The target was FAD assembly factor SdhE from Liberibacter.

Target sequence: MKKNMNLQCRKIVYRCWRRGTREMDLILGSFVDHFILELSSVELTMLESIIEEDDSNLFKWFTGMEKPPEYLRTPIFKKIYDYYSNNLDRKNMLGSLQ

Starting nanobody, numbered sequentially along the chain: QVQLQESGGGLVQAGGSLRLSCAASERISSLLLMGWYRQAPGKEREFVATIAWDGDKLYADSVKGRFTISRDNAKNTVYLQMNSLKPEDTAVYYCAAVLYRGGRHYRYWGQGTQVTVSS

The two are predicted to dock like this:
């Protein structure tokens, strides 16, 4: 049974699509559009913490240019990373940004 | 400031069990998350398990089915029951907590407790 998004989820989706760059919109926004209804309470809480980080840092971490700080090395961070690398053509995105 | 104190580490044979405890200086019911990370020699610190304020839990795949996180609000303590221990579980185990206050997330670490699993 599919349920309507609650307020927490709607705020997260809104914030994920309101980043300072198009690239970060695509990384976070595409992820939440696909996964938001499948995330547990713990995963949603961890995601809220991730989306507080600066876009320049998030971009470096999610594209593999730098490792994230240890407190962000969690299953939810890995899920976002894997989704981006597998379901968005990140090689083409990285190539066009170079 | 939240202070975290781990206990319950030690030396155990493979296949054995240990229970780690983490006592918090603030009520754990007011913390969004409490959990455990671990760091083996020569490796980076990795996520183990967390329990949220509403009791929901998340485990790393490597410990799922063997480790159980729980909390006791009356004792202001979070536990990690570690069963079927393997030499690969040898690490310093760190308690971690997340407080949400004033629209921001604050993170705290304990000092760590050593777990050593011998074959």
């Amino acid at each position: 049974m599919k349920k309507n998004m609650n307020l927490q989820c709607r705020k997260i989706v809104y914030r994920c699509w309101r980043r300072g760059t198009r690239e970060m919109d695509l990384i976070l926004g595409s992820f939440v559009d696909h996964f938001i209804l499948e995330l547990s309470s713990v995963e949603l809480t961890m995601l809220e913490s991730i989306i507080e980080e600066d876009d320049s840092n998030l971009f470096k971490w999610f594209t593999g240019m730098e490792k994230p700080p240890e407190y962000l090395r969690t299953p939810i961070f890995k899920k976002i990373y894997d989704y981006y690398s597998n379901n968005l053509d990140r090689k083409n995105m990285l190539g066009s940004l170079q | 400031q939240v202070q975290l104190q781990e206990s319950g580490g030690g030396l155990v044979q493979a296949g054995g069990s240990l229970r780690l405890s983490c006592a918090a200086s603030e009520r754990i019911s007011s913390l969004l998350l409490m959990g455990w990370y671990r760091q083996a020699p020569g490796k980076e610190r990795e996520f183990v398990a967390t329990i949220a304020w509403d009791g929901d839990k998340l485990y790393a795949d490597s410990v799922k089915g063997r480790f159980t996180i729980s909390r006791d609000n009356a004792k202001n303590t979070v536990y990690l029951q570690m069963n079927s221990l393997k030499p690969e579980d040898t690490a310093v185990y760190y308690c971690a907590a997340v407080l949400y206050r004033g629209g921001r997330h604050y993170r705290y670490w304990g000092q760590g407790t050593q777990v050593t699993v011998s074959s």

All structures were computed, and every statement about binding is a prediction drawn from a modelled interface, not a measurement.

## Round 1: CDR2

With L58I, the nanobody was expected to be a weaker binder. L58 had rested against the target's V42, M46 and P75, and the variant could not be placed reliably. Isoleucine branches closer to the backbone and may have fitted this nonpolar patch less well.

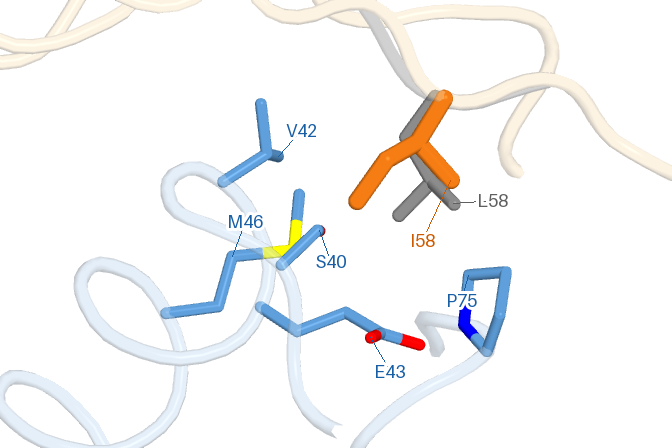
L58I overlaid on the earlier pose, with the old side chain gray, the new one orange, and target residues including V42, M46 and P75 blue. The close-ups each come from a single predicted structure, whose polar contacts are dashed; the text goes by what most predictions agree on, which may be fewer bonds.

## Round 2: CDR1 and CDR3

L32N+H105K was also expected to give a weaker binder. L32 had touched target T45, while H105 lay against target E48 and E52 and hydrogen-bonded to the latter. Without a dependable model of the complex, the loss could not be traced to either change.

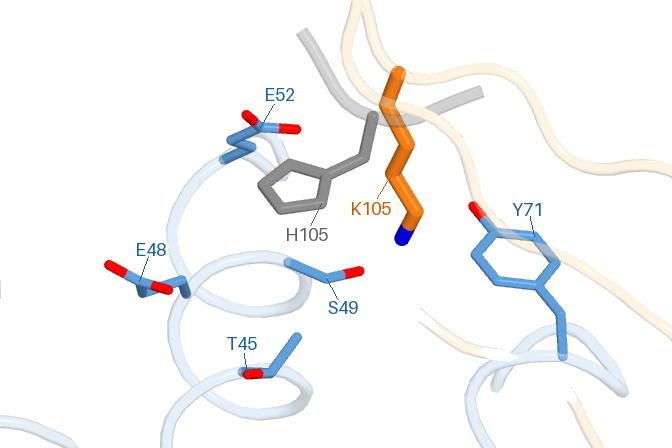
H105K overlaid on the earlier pose, near target E48, S49 and E52.

## Round 3: CDR3

A weaker binder was expected from H105L+R107H. Leucine could not reproduce H105's side-chain hydrogen bond to target E52, and R107 had engaged target S49 and Y71. The new contacts were uncertain, and the starting nanobody remained the working design.

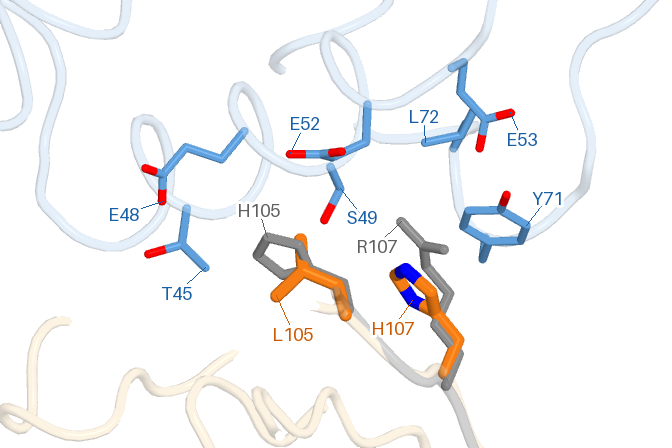
H105L+R107H with target E48, S49, E52 and Y71.

## Round 4: CDR3

Y100V+R104H was expected to be a much stronger binder and became the working design. Both old residues had only grazed target E52, and neither replacement made a lasting contact, so direct interactions did not explain the gain.

Elsewhere, binder H105 and R107 gained hydrogen bonds to target S49, and binder L58 reached target E43. H105 lost its bond to target E52, and binder F47 lost touch with target M46.

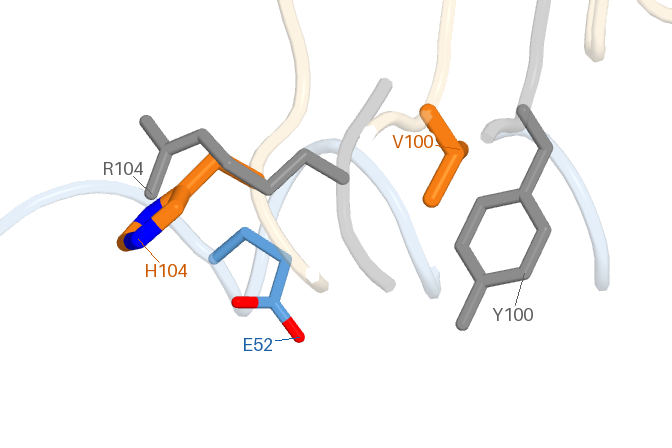
Y100V+R104H beside target E52.

## Round 5: CDR2 and CDR3

For A52F+R107M, the expectation was a much weaker binder, with no reliable pose. A52 had sat against target V42 and T45, where a phenyl ring may have been too large. Methionine also lacked the charged group with which R107 had formed a salt bridge to target E53. Either change could have been responsible.

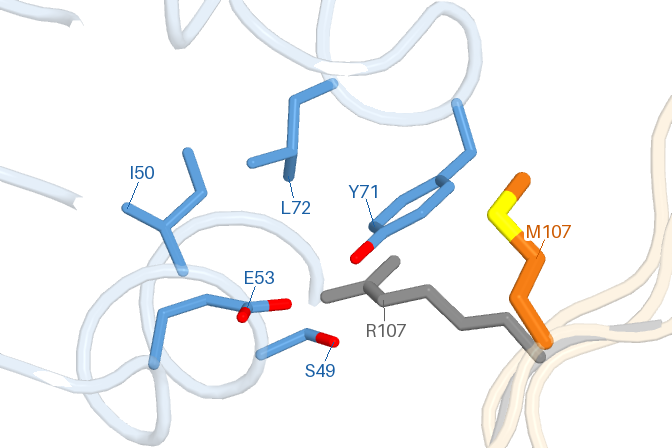
R107M overlaid on the earlier pose, near target S49, E53 and Y71.

## Round 6: CDR3

R107H alone was expected to make a stronger binder and was carried forward. Histidine gave up the salt bridge to target E53 and the bond to the backbone of target S49, but still hydrogen-bonded to S49 and lay against target Y71. A compact polar ring may have suited this site better than a long, flexible cation. Among other adjustments, binder L33 reached target V42 and binder F47 regained target M46.

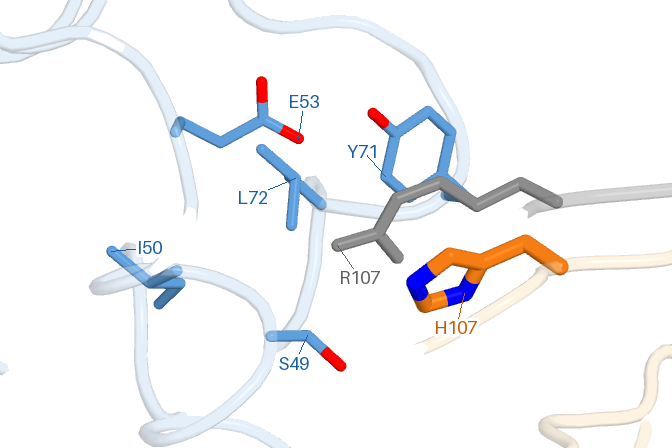
R107H with target S49, E53 and Y71.

## Round 7: CDR2 and CDR3

D56R+H107M was expected to be a far weaker binder than the new working design. D56 had hydrogen-bonded to target S40 and the backbone of S41 and V42. Aspartate suits such a site at the start of a helix, where it can accept bonds that arginine cannot. Methionine also removed the ring that had bonded to target S49. Both explanations were tentative, as no trustworthy pose emerged.

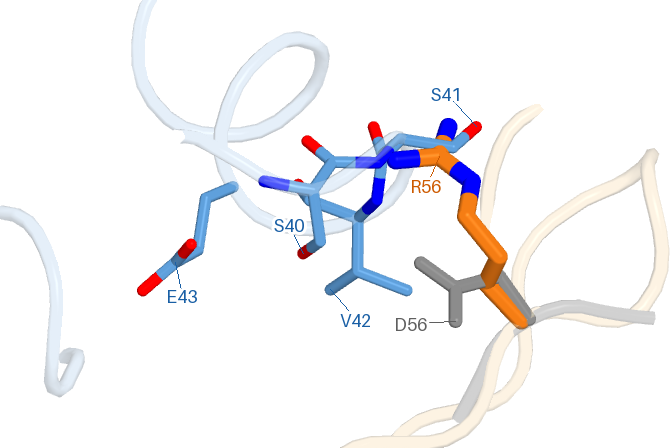
D56R overlaid on the earlier pose, near target S40, S41 and V42.

## Round 8: CDR2 and CDR3

A much weaker binder was also expected from A52V+H105Q. A52 had only brushed target S41 and V42, whereas H105 now lay along target E48, S49 and E52, bonding to E52 again. Valine added bulk and glutamine removed a flat ring, but the variant's placement was too uncertain to show which mattered.

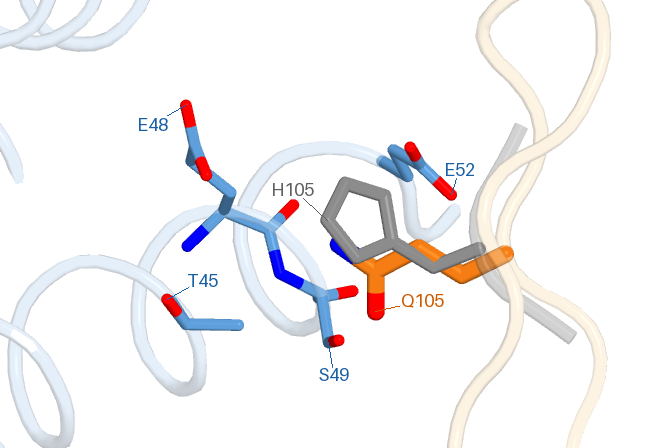
H105Q overlaid on the earlier pose, near target E48, S49 and E52.

## Round 9: CDR3

H107D was expected to yield a far weaker binder, for which no convincing complex was obtained. Aspartate removed the ring that had met target S49 and Y71. It also brought negative charge toward an acidic helix, a plausible source of repulsion.

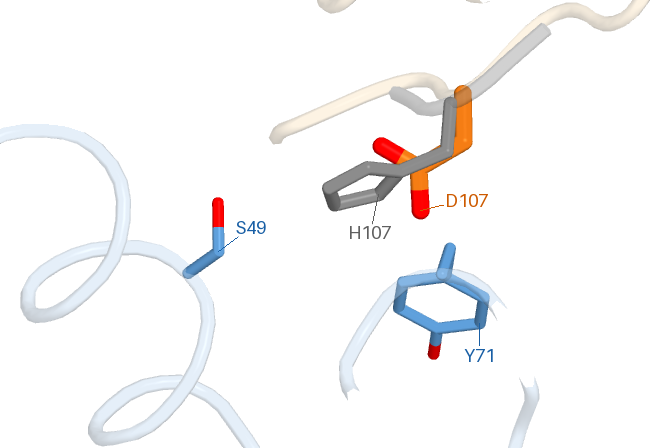
H107D overlaid on the earlier pose, near target S49 and Y71.

## Round 10: CDR1 and CDR3

With L33F+V98L, a much weaker binder was expected. L33 had nestled against target V42, T45 and M46, while V98 scarcely reached target S49. The larger side chains may have crowded the target helix, although their contacts could not be established.

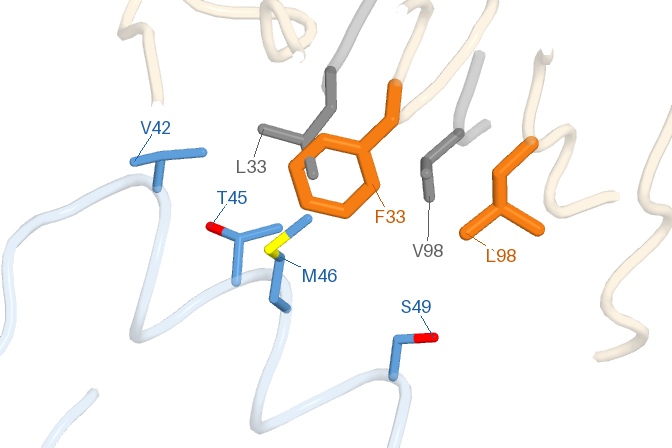
L33F+V98L with target V42, T45, M46 and S49.

## Round 11: CDR2 and CDR3

T50W+H105K was expected to be a far weaker binder. W50 kept threonine's contacts with target V42 and M46, but binder F47 and L58 both lost M46, perhaps displaced by the bulky indole. K105 gained a salt bridge to target E48 and lost one hydrogen bond to target E52. The added charge pair evidently did not offset the combined costs.

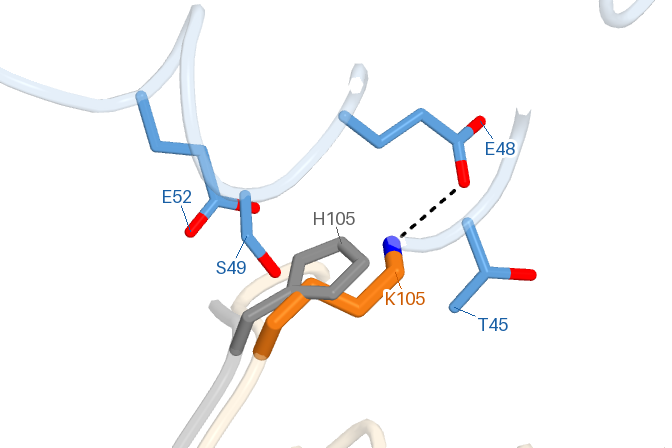
H105K with target T45, E48, S49 and E52.

## Round 12: CDR2 and CDR3

The expectation for A52N+H107M was again a much weaker binder. N52 added hydrogen bonds to target S41 and T45, while M107 stayed against target Y71 without bonding to S49. Binder L33 and F47 lost target V42 and M46, respectively, though other framework contacts formed. The lost bond and altered packing may have outweighed the gains.

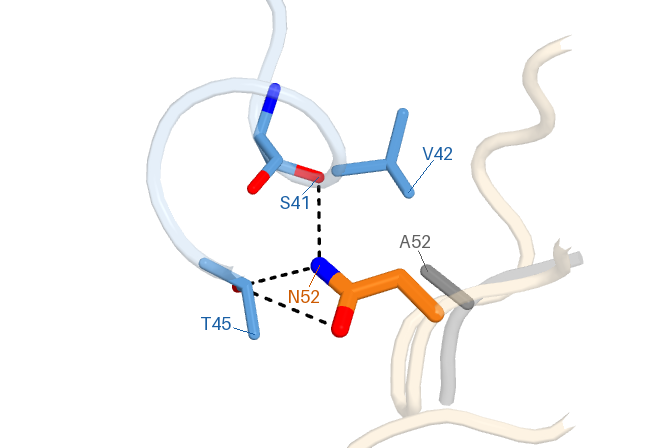
A52N with target S41, V42 and T45.

## Round 13: CDR1 and CDR3

M34I+V100Y was expected to be a stronger binder and became the working design. Neither position held a steady target contact before or after, and binder T50 lost target M46, so the contacts left the gain unexplained. An effect on loop shape was possible. The return of tyrosine showed that valine at binder position 100 was not essential to a favorable prediction.

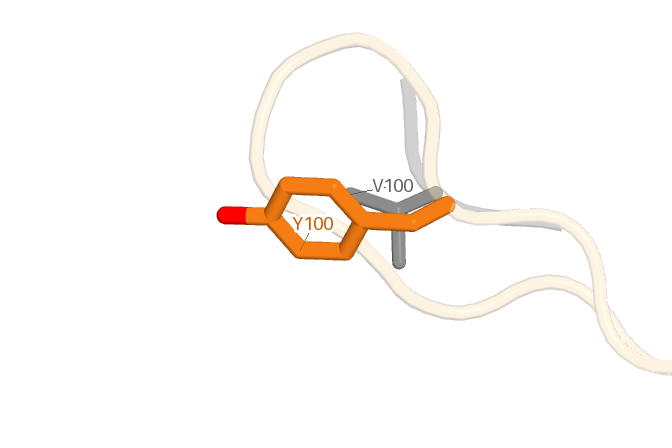
V100Y, with no target residue close enough to be drawn.

## Round 14: CDR1

L32A was expected to be about as strong a binder as the working design and was not adopted. Leucine's packing against target T45 dwindled to a glancing touch with alanine, suggesting that this contact contributed little.

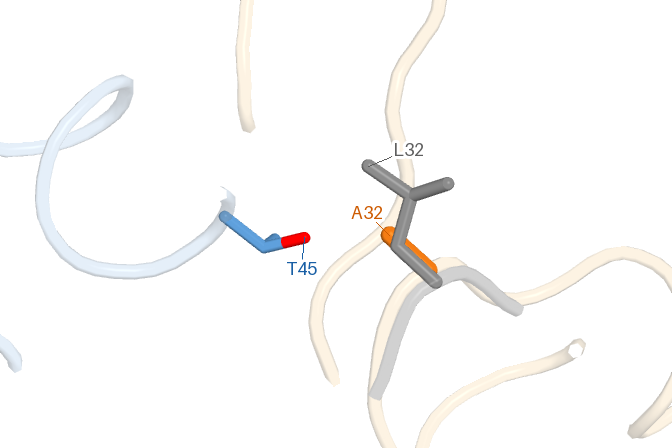
L32A beside target T45.

## Round 15: CDR1 and CDR3

L32N+V98A was expected to produce a much weaker binder. The nanobody shifted, with N32 grazing target N86 instead of T45, and A98 meeting target D89 instead of S49. Hydrogen bonds from binder D56 to target S40 and from binder H105 to target E52 disappeared. The cost may thus have come from the altered pose, which neither change alone could be shown to cause.

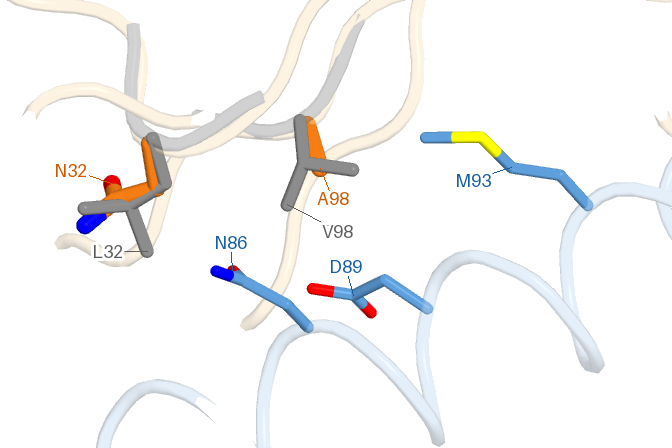
L32N+V98A, with the old binder overlaid on the new pose near target N86, D89 and M93.

## Round 16: CDR2 and CDR3

From L58Y+H105R, a far weaker binder was expected. Y58 gained a hydrogen bond to target E43 but left target M46. R105 formed salt bridges with target E48 and E52 in place of histidine's hydrogen bonds, while binder D56 and H107 lost their bonds to target S40 and S49. The longer side chains may have gained polar partners at the expense of their neighbors' fit.

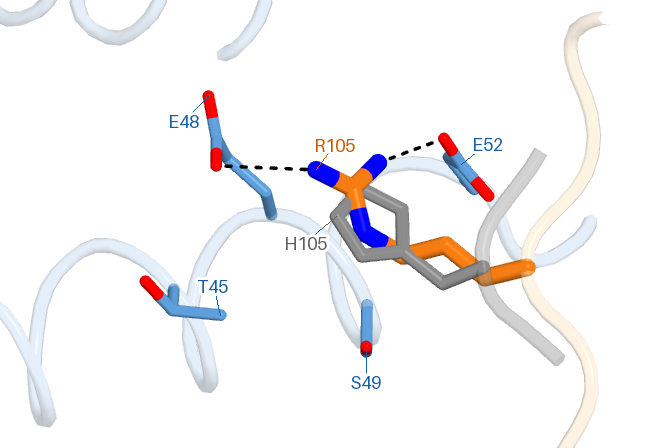
H105R with target T45, E48, S49 and E52.

## What the predictions favored

The best design came from round 13. It differed from the start by M34I+R104H+R107H and was expected to be a much stronger binder.

Final sequence: QVQLQESGGGLVQAGGSLRLSCAASERISSLLLIGWYRQAPGKEREFVATIAWDGDKLYADSVKGRFTISRDNAKNTVYLQMNSLKPEDTAVYYCAAVLYRGGHHYHYWGQGTQVTVSS

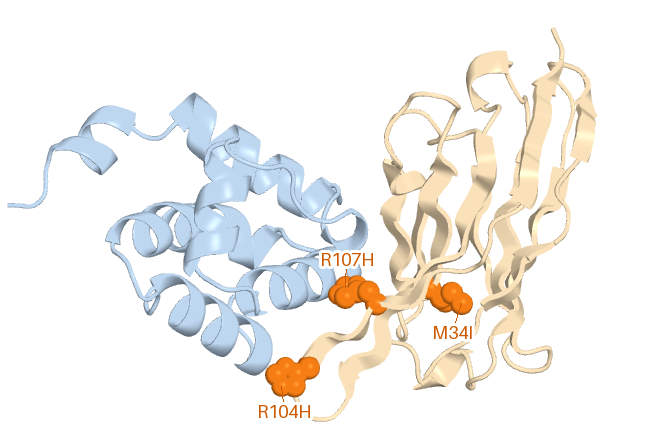
The final complex, with the target pale blue, the binder pale orange and the side chains changed by M34I+R104H+R107H as orange spheres.

The predictions favored a close nonpolar fit over target V42, M46 and P75, supplied by binder L33, F47 and L58, with small residues at binder positions 50 and 52. Beside this patch, the binder's aspartates D54 and D56 hydrogen-bonded around target S40 to V42. In the framework, E44 paired with target K67 and R73, R45 paired with target E70, and aromatic W109 lay against target E70 and Y71.

Along target E48, S49 and E52, the preferred binder residues were histidines at 105 and 107. Single changes supported this at 107, whereas 105 was only ever changed alongside another position. Binder position 32 tolerated alanine, and I34 and H104 accompanied gains without steady target contacts.

The predictions argued against isoleucine at binder position 58, aspartate at 107, and combinations that enlarged the residues around the nonpolar patch or replaced D56 or H105. Preserving the existing fit was favored over adding salt bridges or hydrogen bonds that came with lost contacts elsewhere.